The target is an HTH gntR-type domain-containing protein from Sneathiella.

Target sequence: MKNKSGAVRSDTYERLKKAIIKGKYAPGELVQISEFARDLGVSRTPVREALSTLERDFLVDLIDGRGAIIRPINIDEIRNINQLREIVDGLAARLSAKLMPNGVIQDLRSRFEPMLSNPEMAETEIHSQLSHKLHKAITDSCGNWVVQAQWRHLDIAFSRIKLKGWEIWRDSAEKREISMRRLHEHMEIIDALEKRDPERAEIAARNHIVRATEDVLKFMVNPYQ

Starting binder sequence: SKEKAAEIVDRILKVGDDDPEEKIKKMIKFIKDSKAIGSTLSLEEILEDFLDMLENGDDFMPI

Here is the predicted structure of the unmutated complex.
């Protein structure tokens, strides 16, 4: 289904994005347009269009007339993306504190709050799905289409960062603690939205991105901790 | 409604290339876990959440 925000992401785009996120193409690998087209069984035109969109989503660098290089997932890349995401998510939360319907806020609370007494659930796919639901609801409710457009690009770029974090600690003793930190951060955002407090909502959303980023970077710097 | 829930399940089964039996197992686990957390959620709401998870292709760390 076409995106109603004005950006169309094709089947070719979705297939390439999934392949890149799952690591089919190594970071730093130059892949020619013809190679992408062969891999997907399509002509070069939809590939060229998809690569342009993937560049705007921070997943590749276009190389004039040749193809694309897959962007790396390293400390600098994560820091750069999340510095902007911190500001964008913060502004979206500030605006949504005034605009998000009470029914949406209460629905979000009803989904997150039970995990406070069920910590095993904070470690599950439900928490991950609800986290994305929360951020998307904030962005959808913020009333600023430019913020919404930028958030989408950053959210797509962030998918690889999320995967990196998961790979680092999914089997670690720290998984429970990290998941509970995220849960309390999510509840802080929801509390601020419910109180209609724009400055508190902005700070909560920014702190959430900062703390989550610190957790990912901490393990990338010292994976033996 | 049951008709709406069945429609959502139909869409769930069409997402991706995953083994349908494994997808059904994941869906049932998701429903059970969701009911254990939030007893007031409708089946439709739970199924929409699961479909959203599958379509985003991303069951990673919450952020």
């Amino acid at each position: 289904m076409k995106n109603k925000s004005g950006a169309v992401r094709s089947d070719t785009y979705e297939r390439l994005k999934k392949a890149i996120i799952k690591g089919k193409y190594a970071p730093g690998e130059l892949v020619q347009i013809s190679e992408f087209a062969r891999d997907l069984g399509v002509s070069r035109t939809p590939v060229r269009e998809a690569l342009s969109t993937l560049e705007r989503d921070f997943l590749v660098d276009l190389i004039d007339g040749r193809g694309a290089i897959i962007r790396p997932i390293n400390i600098d890349e994560i820091r750069n993306i999340n510095q902007l995401r911190e500001i964008v998510d913060g502004l979206a939360a500030r605006l949504s504190a005034k605009l998000m319907p009470n029914g949406v806020i209460q629905d979000l609370r009803s989904r997150f709050e039970p995990m406070l007494s069920n910590p095993e659930m904070a470690e599950t796919e439900i928490h991950s799905q609800l986290s994305h639901k929360l951020h998307k609801a904030i962005t959808d409710s913020c009333g600023n289409w430019v913020v919404q457009a930028q958030w989408r690009h950053l959210d797509i770029a962030f998918s690889r960062i999320k995967l990196k974090g998961w790979e680092i600690w999914r089997d670690s003793a720290e998984k429970r603690e990290i998941s509970m930190r995220r849960l309390h951060e999510h509840m802080e955002i929801i509390d601020a939205l419910e109180k209609r407090d724009p400055e508190r909502a902005e700070i909560a959303a920014r702190n959430h991105i900062v703390r989550a980023t610190e957790d990912v970077l901490k393990f990338m710097v010292n994976p033996y901790q | 409604s049951k008709e709406k829930a069945a429609e959502i399940v139909d869409r769930i089964l069409k997402v991706g290339d995953d083994d349908p039996e494994e997808k059904i197992k994941k869906m049932i686990k998701f429903i059970k876990d969701s009911k254990a957390i939030g007893s007031t959620l409708s089946l439709e709401e739970i199924l929409e959440d699961f479909l959203d998870m599958l379509e985003n292709g991303d069951d990673f760390m919450p952020i």

Every structure described here, and every gain, loss or tie in binding, is a computed estimate rather than a measurement.

How would you categorise the binder mutant that takes isoleucine 37 to methionine and aspartate 52 to glutamate: affinity-enhancing, affinity-reducing or affinity-neutral? Strongly affinity-enhancing, by prediction. The starting binder has no reliable bound position, so there are no old contacts to compare. Now Met37, in the binder's second helix, lies against the target's Pro114, Asn118 and Met121, and its backbone hydrogen-bonds to Asn118. Glu52, in the third helix, forms a hydrogen bond with the target's Gln129 and a salt bridge with Lys133. A flexible nonpolar chain and a longer acid plausibly suit these sites, though their separate contributions are unknown. Both mutations are kept.

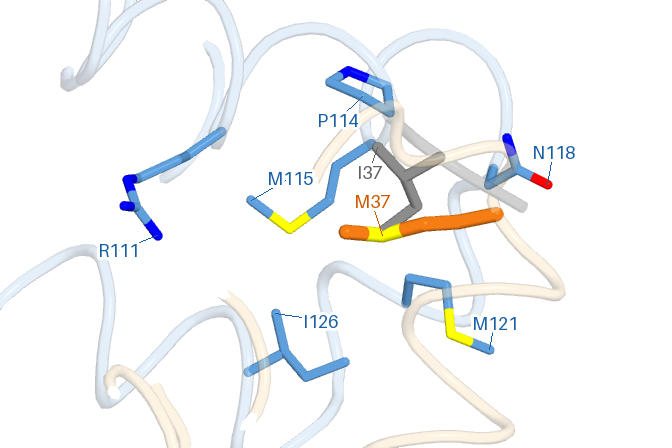
Isoleucine 37 to methionine near the target's Pro114, Asn118 and Met121, with the old side chain in gray, the new one in orange and target residues in blue. Throughout, dashed lines are the polar contacts of just the one model drawn; some don't hold up in repeat predictions, and the text doesn't count them.

Is the mutant with aspartate 59 to glutamate a stronger binder than the best design so far? No, it is predicted to be about equivalent. In the binder's C-terminal loop, Asp59 only grazes the target's Glu125, and Glu59 only grazes Glu125 and Ser128. The longer acid finds no positive partner here, which may be why little changes. The mutation is set aside.

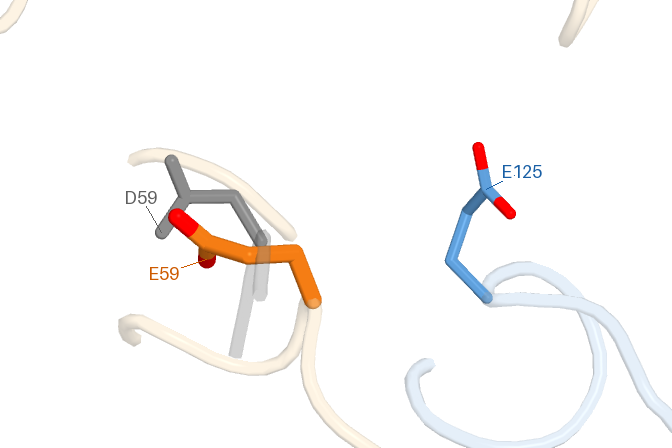
Aspartate 59 to glutamate beside the target's Glu125.

Is it harmful or helpful to combine phenylalanine 30 to tyrosine, aspartate 59 to glutamate and phenylalanine 60 to glycine? Helpful, according to the prediction. In the second helix, either ring at position 30 rests on the target's Ile126. The larger change is in the loop, where Phe60 lay against the target's Lys22 and Leu163 and Gly60 instead makes a backbone hydrogen bond to Ser128. Glu59 now forms a salt bridge with the target's Lys22, though it sits near the like charge of Glu125.

The binder's Met61 trades its backbone bond to Ser128 for one to the backbone of the target's Lys162, and settles against Gly165. Elsewhere the binder gains a hydrogen bond from Asp49 to the target's Gln129, but loses contacts with Arg15 and Thr124. Glycine's flexibility may let the loop reseat itself, although no mutation can be credited alone. All three are carried forward.

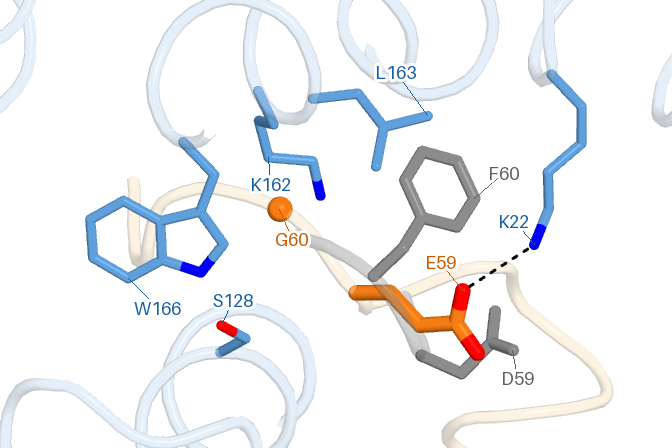
Phenylalanine 60 to glycine and aspartate 59 to glutamate, with the old binder laid onto the new pose, near the target's Lys22, Ser128, Lys162 and Leu163.

Which category fits methionine 37 to lysine: affinity-enhancing, affinity-reducing or affinity-neutral? It is computed to be affinity-reducing. Met37 nestles among the target's Pro114, Met115, Asn118 and Met121, whereas Lys37 retains only the backbone hydrogen bond to Asn118. The binder's Asp33 also leaves the target's Met121, and new contacts from its Ala36 and Pro62 evidently do not compensate. This largely nonpolar patch probably has little use for a charged tip. Met37 stays.

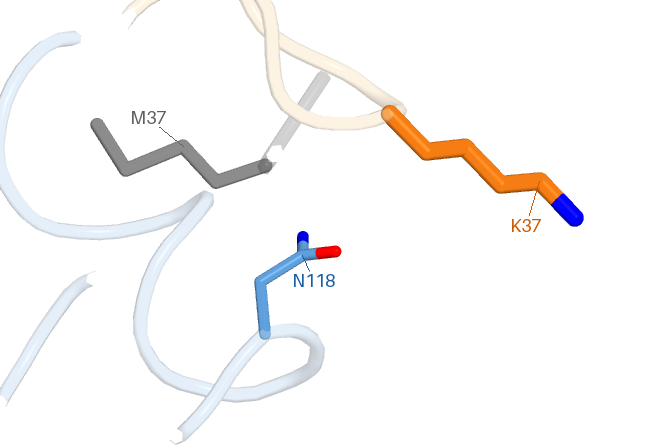
Methionine 37 to lysine, with the old binder laid onto the new pose, beside the target's Asn118.

Does changing asparagine 56 to threonine give a stronger binder than the best design so far? No, the modelled binding is much the same. Both of these small polar residues in the third helix lean on the target's His132. Elsewhere, the binder's Asp18 gains a salt bridge with the target's Lys22, while its Asp58 comes close to the target's like-charged Asp155, effects that may cancel. Asn56 is retained.

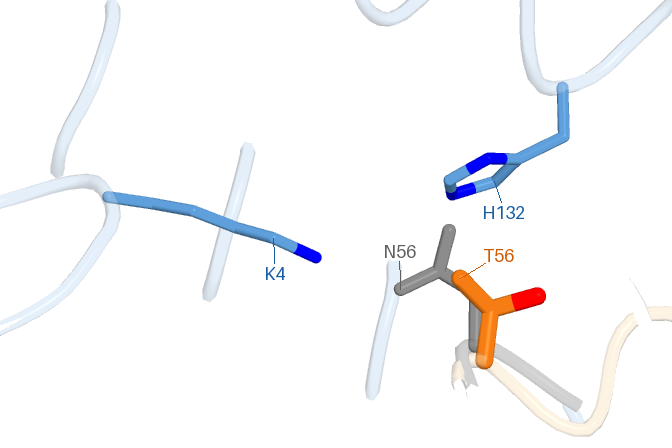
Asparagine 56 to threonine, with the target's Lys4 and His132.

Is tyrosine 30 to phenylalanine, together with aspartate 58 to asparagine, harmful or helpful? Harmful, the prediction suggests. Phe30 keeps tyrosine's contact with the target's Ile126 and adds Gln129. In the loop, Asn58 touches and hydrogen-bonds to the target's His132 just as Asp58 does. The binder's Met37 loses the target's Met115, while its Pro62 gains Trp169. These small shifts do not explain the decline, and neither mutation is adopted.

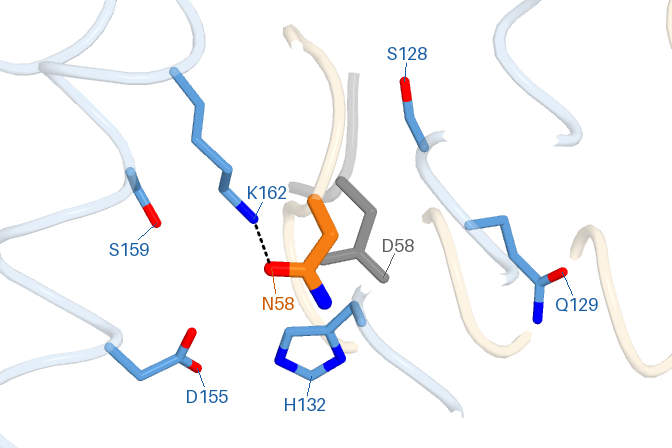
Aspartate 58 to asparagine near the target's His132, Asp155 and Lys162.

Categorise methionine 37 to leucine paired with methionine 61 to glutamine: does it enhance affinity, reduce it or leave it unchanged? It is expected to reduce affinity. Leu37 still meets the target's Pro114, Met115 and Met121, but loses Asn118 and the backbone hydrogen bond to it. Met61 lies among the target's Lys162, Gly165, Trp166, Trp169 and Val216. Gln61 preserves the backbone bond to Lys162 and adds a hydrogen bond to Trp169, yet no longer presses against Lys162 or Val216.

The binder's Asp49 and Glu52 also lose their hydrogen bonds to the target's Gln129. A polar amide may be a poor fit for the greasy site around position 61, but the branched leucine could be responsible too. Both methionines remain.

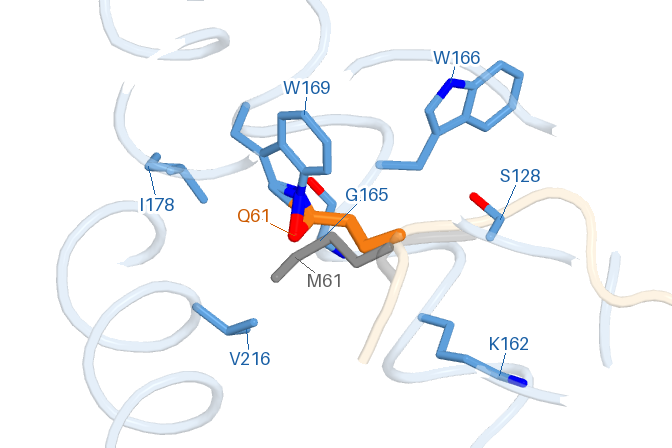
Methionine 61 to glutamine among the target's Lys162, Gly165, Trp166, Trp169 and Val216.

Is the mutant with aspartate 49 to glutamate and aspartate 58 to glutamine a stronger binder than the best design so far? No, it is predicted to be weaker. From the third helix, Asp49 forms salt bridges with the target's Arg111 and Lys133. Glu49 keeps Arg111 and the contacts with the target's Gln129, but loses Lys133. Gln58 still touches the target's His132 but exchanges the hydrogen bond there for bonds to Asp155 and Lys162. Meanwhile, the binder's Met37 slips from the target's Pro114 and Asn118 toward Ile126. The longer side chains may nudge the binder out of position despite the new bonds. Neither is kept.

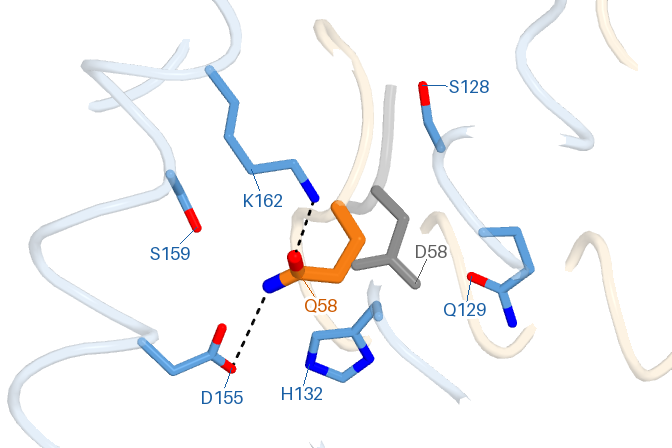
Aspartate 58 to glutamine near the target's His132, Asp155 and Lys162.

Is aspartate 58 to alanine harmful or helpful? Helpful, as modelled. Ala58 gives up aspartate's hydrogen bond to the target's His132 but still rests against that residue. The binder's Ile63 gains a backbone hydrogen bond to the target's Arg85, its Met37 shifts from Met115 to Ile126, and its Glu45 no longer sits near the target's like-charged Asp107. The bond to His132 seems dispensable, and a small neutral side chain may let the loop settle without the cost of stripping water from an acid. Ala58 joins the best design so far.

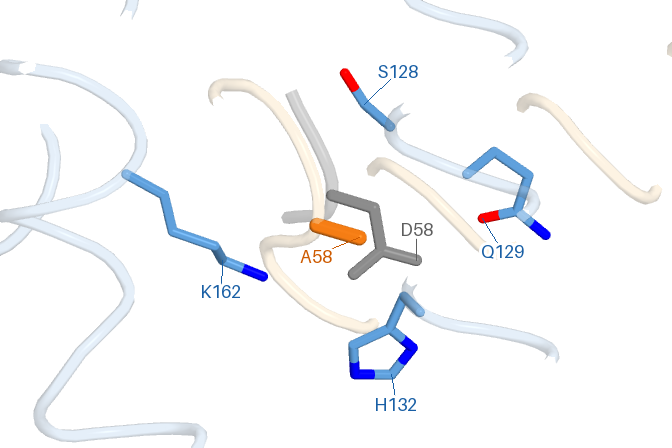
Aspartate 58 to alanine near the target's Ser128, Gln129, His132 and Lys162.

Where does lysine 26 to arginine with isoleucine 63 to valine belong: affinity-enhancing, affinity-reducing or affinity-neutral? The prediction makes it affinity-enhancing. Lys26, in the second helix, has no lasting partner, whereas Arg26 forms a salt bridge with the target's Glu125. At the binder's C-terminus, Val63 preserves isoleucine's backbone hydrogen bonds to the target's Arg85 and Ser131, along with its fit against Phe158 and Ala212. The binder's neighbouring Pro62 gains a backbone bond to the target's His186. Arginine's reach could help, as could a slimmer final residue, and the two cannot be separated here. Both go forward.

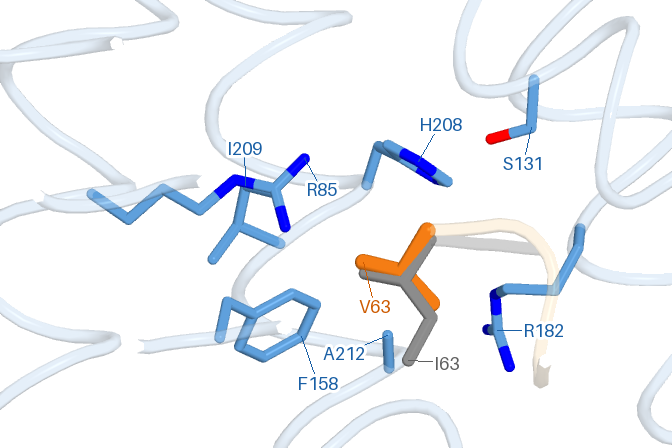
Isoleucine 63 to valine among the target's Arg85, Ser131, Phe158 and Ala212.

Do leucine 41 to phenylalanine, glutamate 52 to aspartate and methionine 53 to alanine together make a stronger binder than the best design so far? No, a far weaker one by prediction. Loop residue 41 touches the target's Arg111 either way. In the third helix, Asp52 only brushes the target's Gln129, losing glutamate's hydrogen bond to it and the salt bridge with Lys133. Ala53 still touches Gln129 but lacks methionine's backbone bond there and its contact with the target's Glu125. Although the binder's Tyr30 picks up a hydrogen bond to Gln129, shortening two neighbouring side chains probably loosens this helix's hold. All three mutations are dropped.

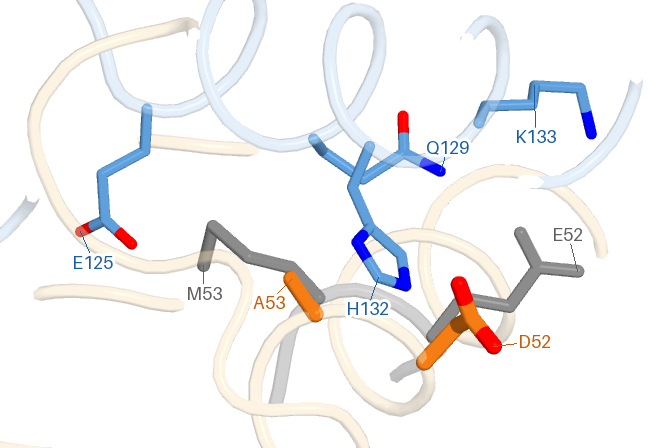
Methionine 53 to alanine and glutamate 52 to aspartate, facing the target's Glu125, Gln129, His132 and Lys133.

Is aspartate 49 to threonine, combined with methionine 61 to leucine, harmful or helpful? Harmful, in the computed estimate. Thr49 touches the target's Gln129 but loses aspartate's backbone hydrogen bond to it and, being uncharged, the salt bridge with Arg111. Leu61 keeps most of methionine's contacts but misses the target's Val216. The binder's Glu52 also lets go of the target's Gln129 and Lys133, and its Leu41 leaves Arg111. A disrupted polar network, a shorter reach at position 61, or both could account for the result. Asp49 and Met61 stay.

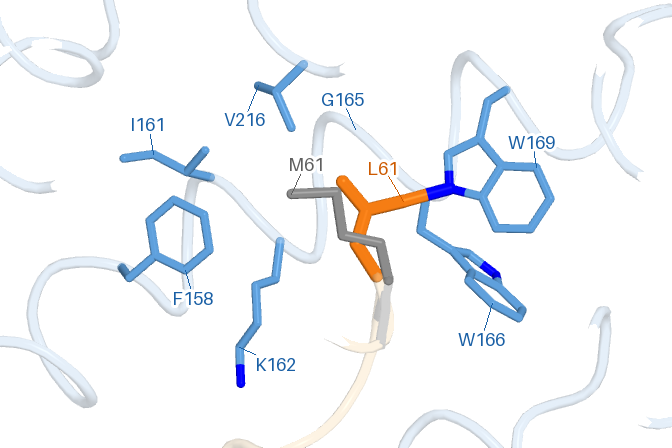
Methionine 61 to leucine among the target's Lys162, Gly165, Trp166, Trp169 and Val216.

How would you class glycine 57 to aspartate: affinity-enhancing, affinity-reducing or affinity-neutral? Affinity-enhancing, the calculation indicates. Just past the third helix, Gly57 makes only glancing contact with the target's Ser159 and Lys162. Asp57 forms salt bridges with the target's Lys17 and Lys18, lies against Ile21 and makes a backbone hydrogen bond to Ser159. The binder's Glu59 also regains its salt bridge with the target's Lys22. An acid appears well matched to this lysine-rich helix, enough to outweigh repulsion from the target's nearby Glu14. Asp57 is kept.

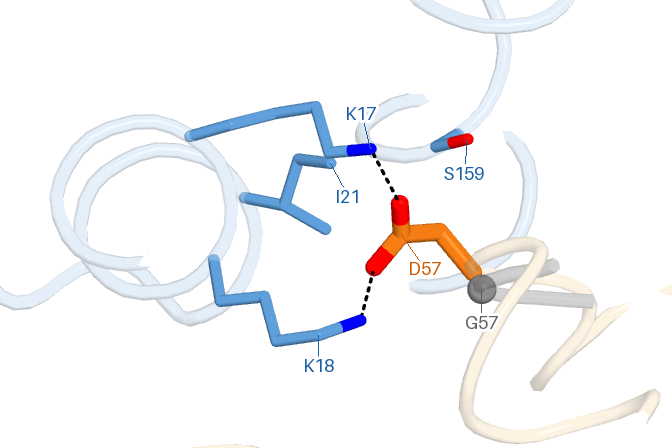
Glycine 57 to aspartate beside the target's Lys17, Lys18, Ile21 and Ser159.

Is the methionine 53 to valine mutant a stronger binder than the best design so far? No, it is modelled as weaker. Like alanine before it, valine touches the target's Gln129 but loses the backbone hydrogen bond to it and the contact with Glu125. The binder's Asp49 also loses its bonds to the target's Gln129 and Lys133. Both replacements are shorter than methionine, suggesting that reach matters here, and valine's branching is also less favorable in a helix. Met53 remains.

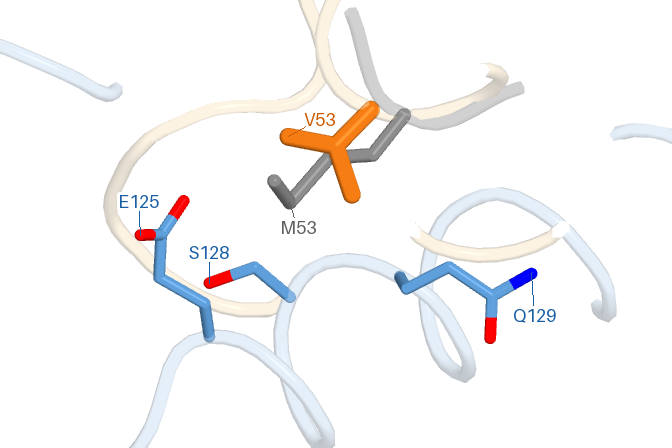
Methionine 53 to valine near the target's Glu125, Ser128 and Gln129.

Is aspartate 17 to glutamate harmful or helpful? Neither, going by the prediction. From a binder loop, Asp17 scarcely reaches the target's Arg15, while the longer Glu17 forms a salt bridge with it. The binder's Met61 and Pro62 also gain contact with the target's Trp166. These additions bring no clear benefit, perhaps because a salt bridge exposed to water is worth little. The mutation is not adopted.

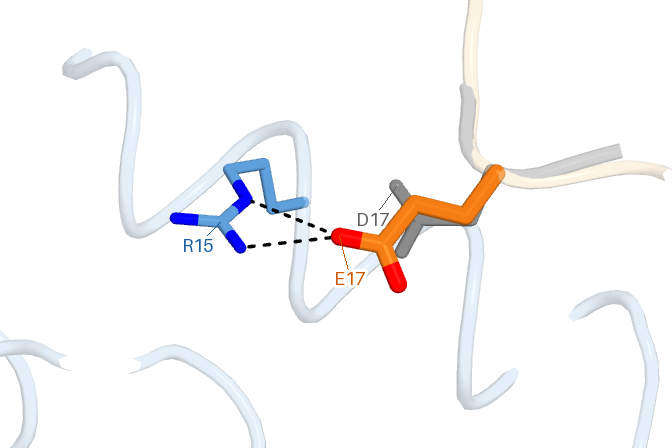
Aspartate 17 to glutamate beside the target's Arg15.

The best design overall is the mutant that introduced Asp57. It carries Arg26, Tyr30, Met37, Glu52, Asp57, Ala58, Glu59, Gly60 and Val63 in place of the starting residues. It is predicted to bind far better than the starting design, with a confidently modelled interface.

Final binder sequence: SKEKAAEIVDRILKVGDDDPEEKIKRMIKYIKDSKAMGSTLSLEEILEDFLEMLENDAEGMPV

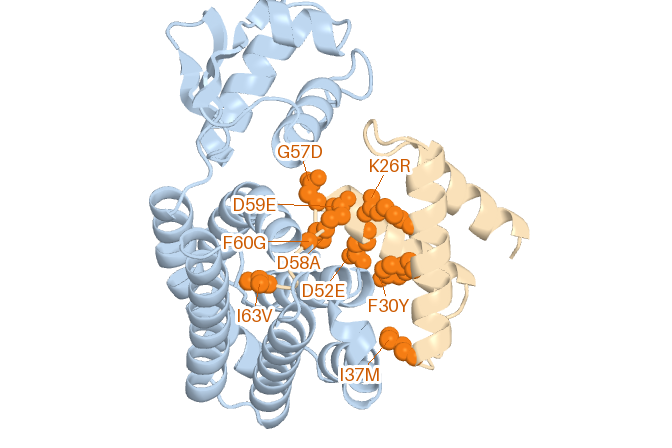
The whole final complex, with the target in pale blue, the binder in pale orange and the side chains that differ from the start as orange spheres.

Against this target, the predictions favor a binder that combines nonpolar anchors with well-placed charges. In the second helix, they favor methionine at position 37 for the target's patch around Pro114, Met115 and Met121. The best design also has an aromatic ring at 30 against the target's Ile126 and arginine at 26 opposite Glu125. In the third helix, Asp49, Glu52 and a long Met53 gather around the target's Gln129, with the acids pairing with Arg111 and Lys133.

In the C-terminal loop, the predictions favor an acid at 57 for the target's Lys17 and Lys18, and a small neutral residue at 58 against His132. Glu59 and Gly60 succeed as part of a group, alongside a Met61 that reaches the target's Trp169 and Val216. Pro62 and the nonpolar Val63 secure the binder's tail through packing and backbone hydrogen bonds.

The predictions most clearly disfavor lysine at binder position 37 and valine at 53. Mutants that shorten 52, or replace Asp49 or Met61, also fare worse, though always alongside other mutations. An extra hydrogen bond or salt bridge is no guarantee of better predicted binding, especially when established contacts are lost along the way.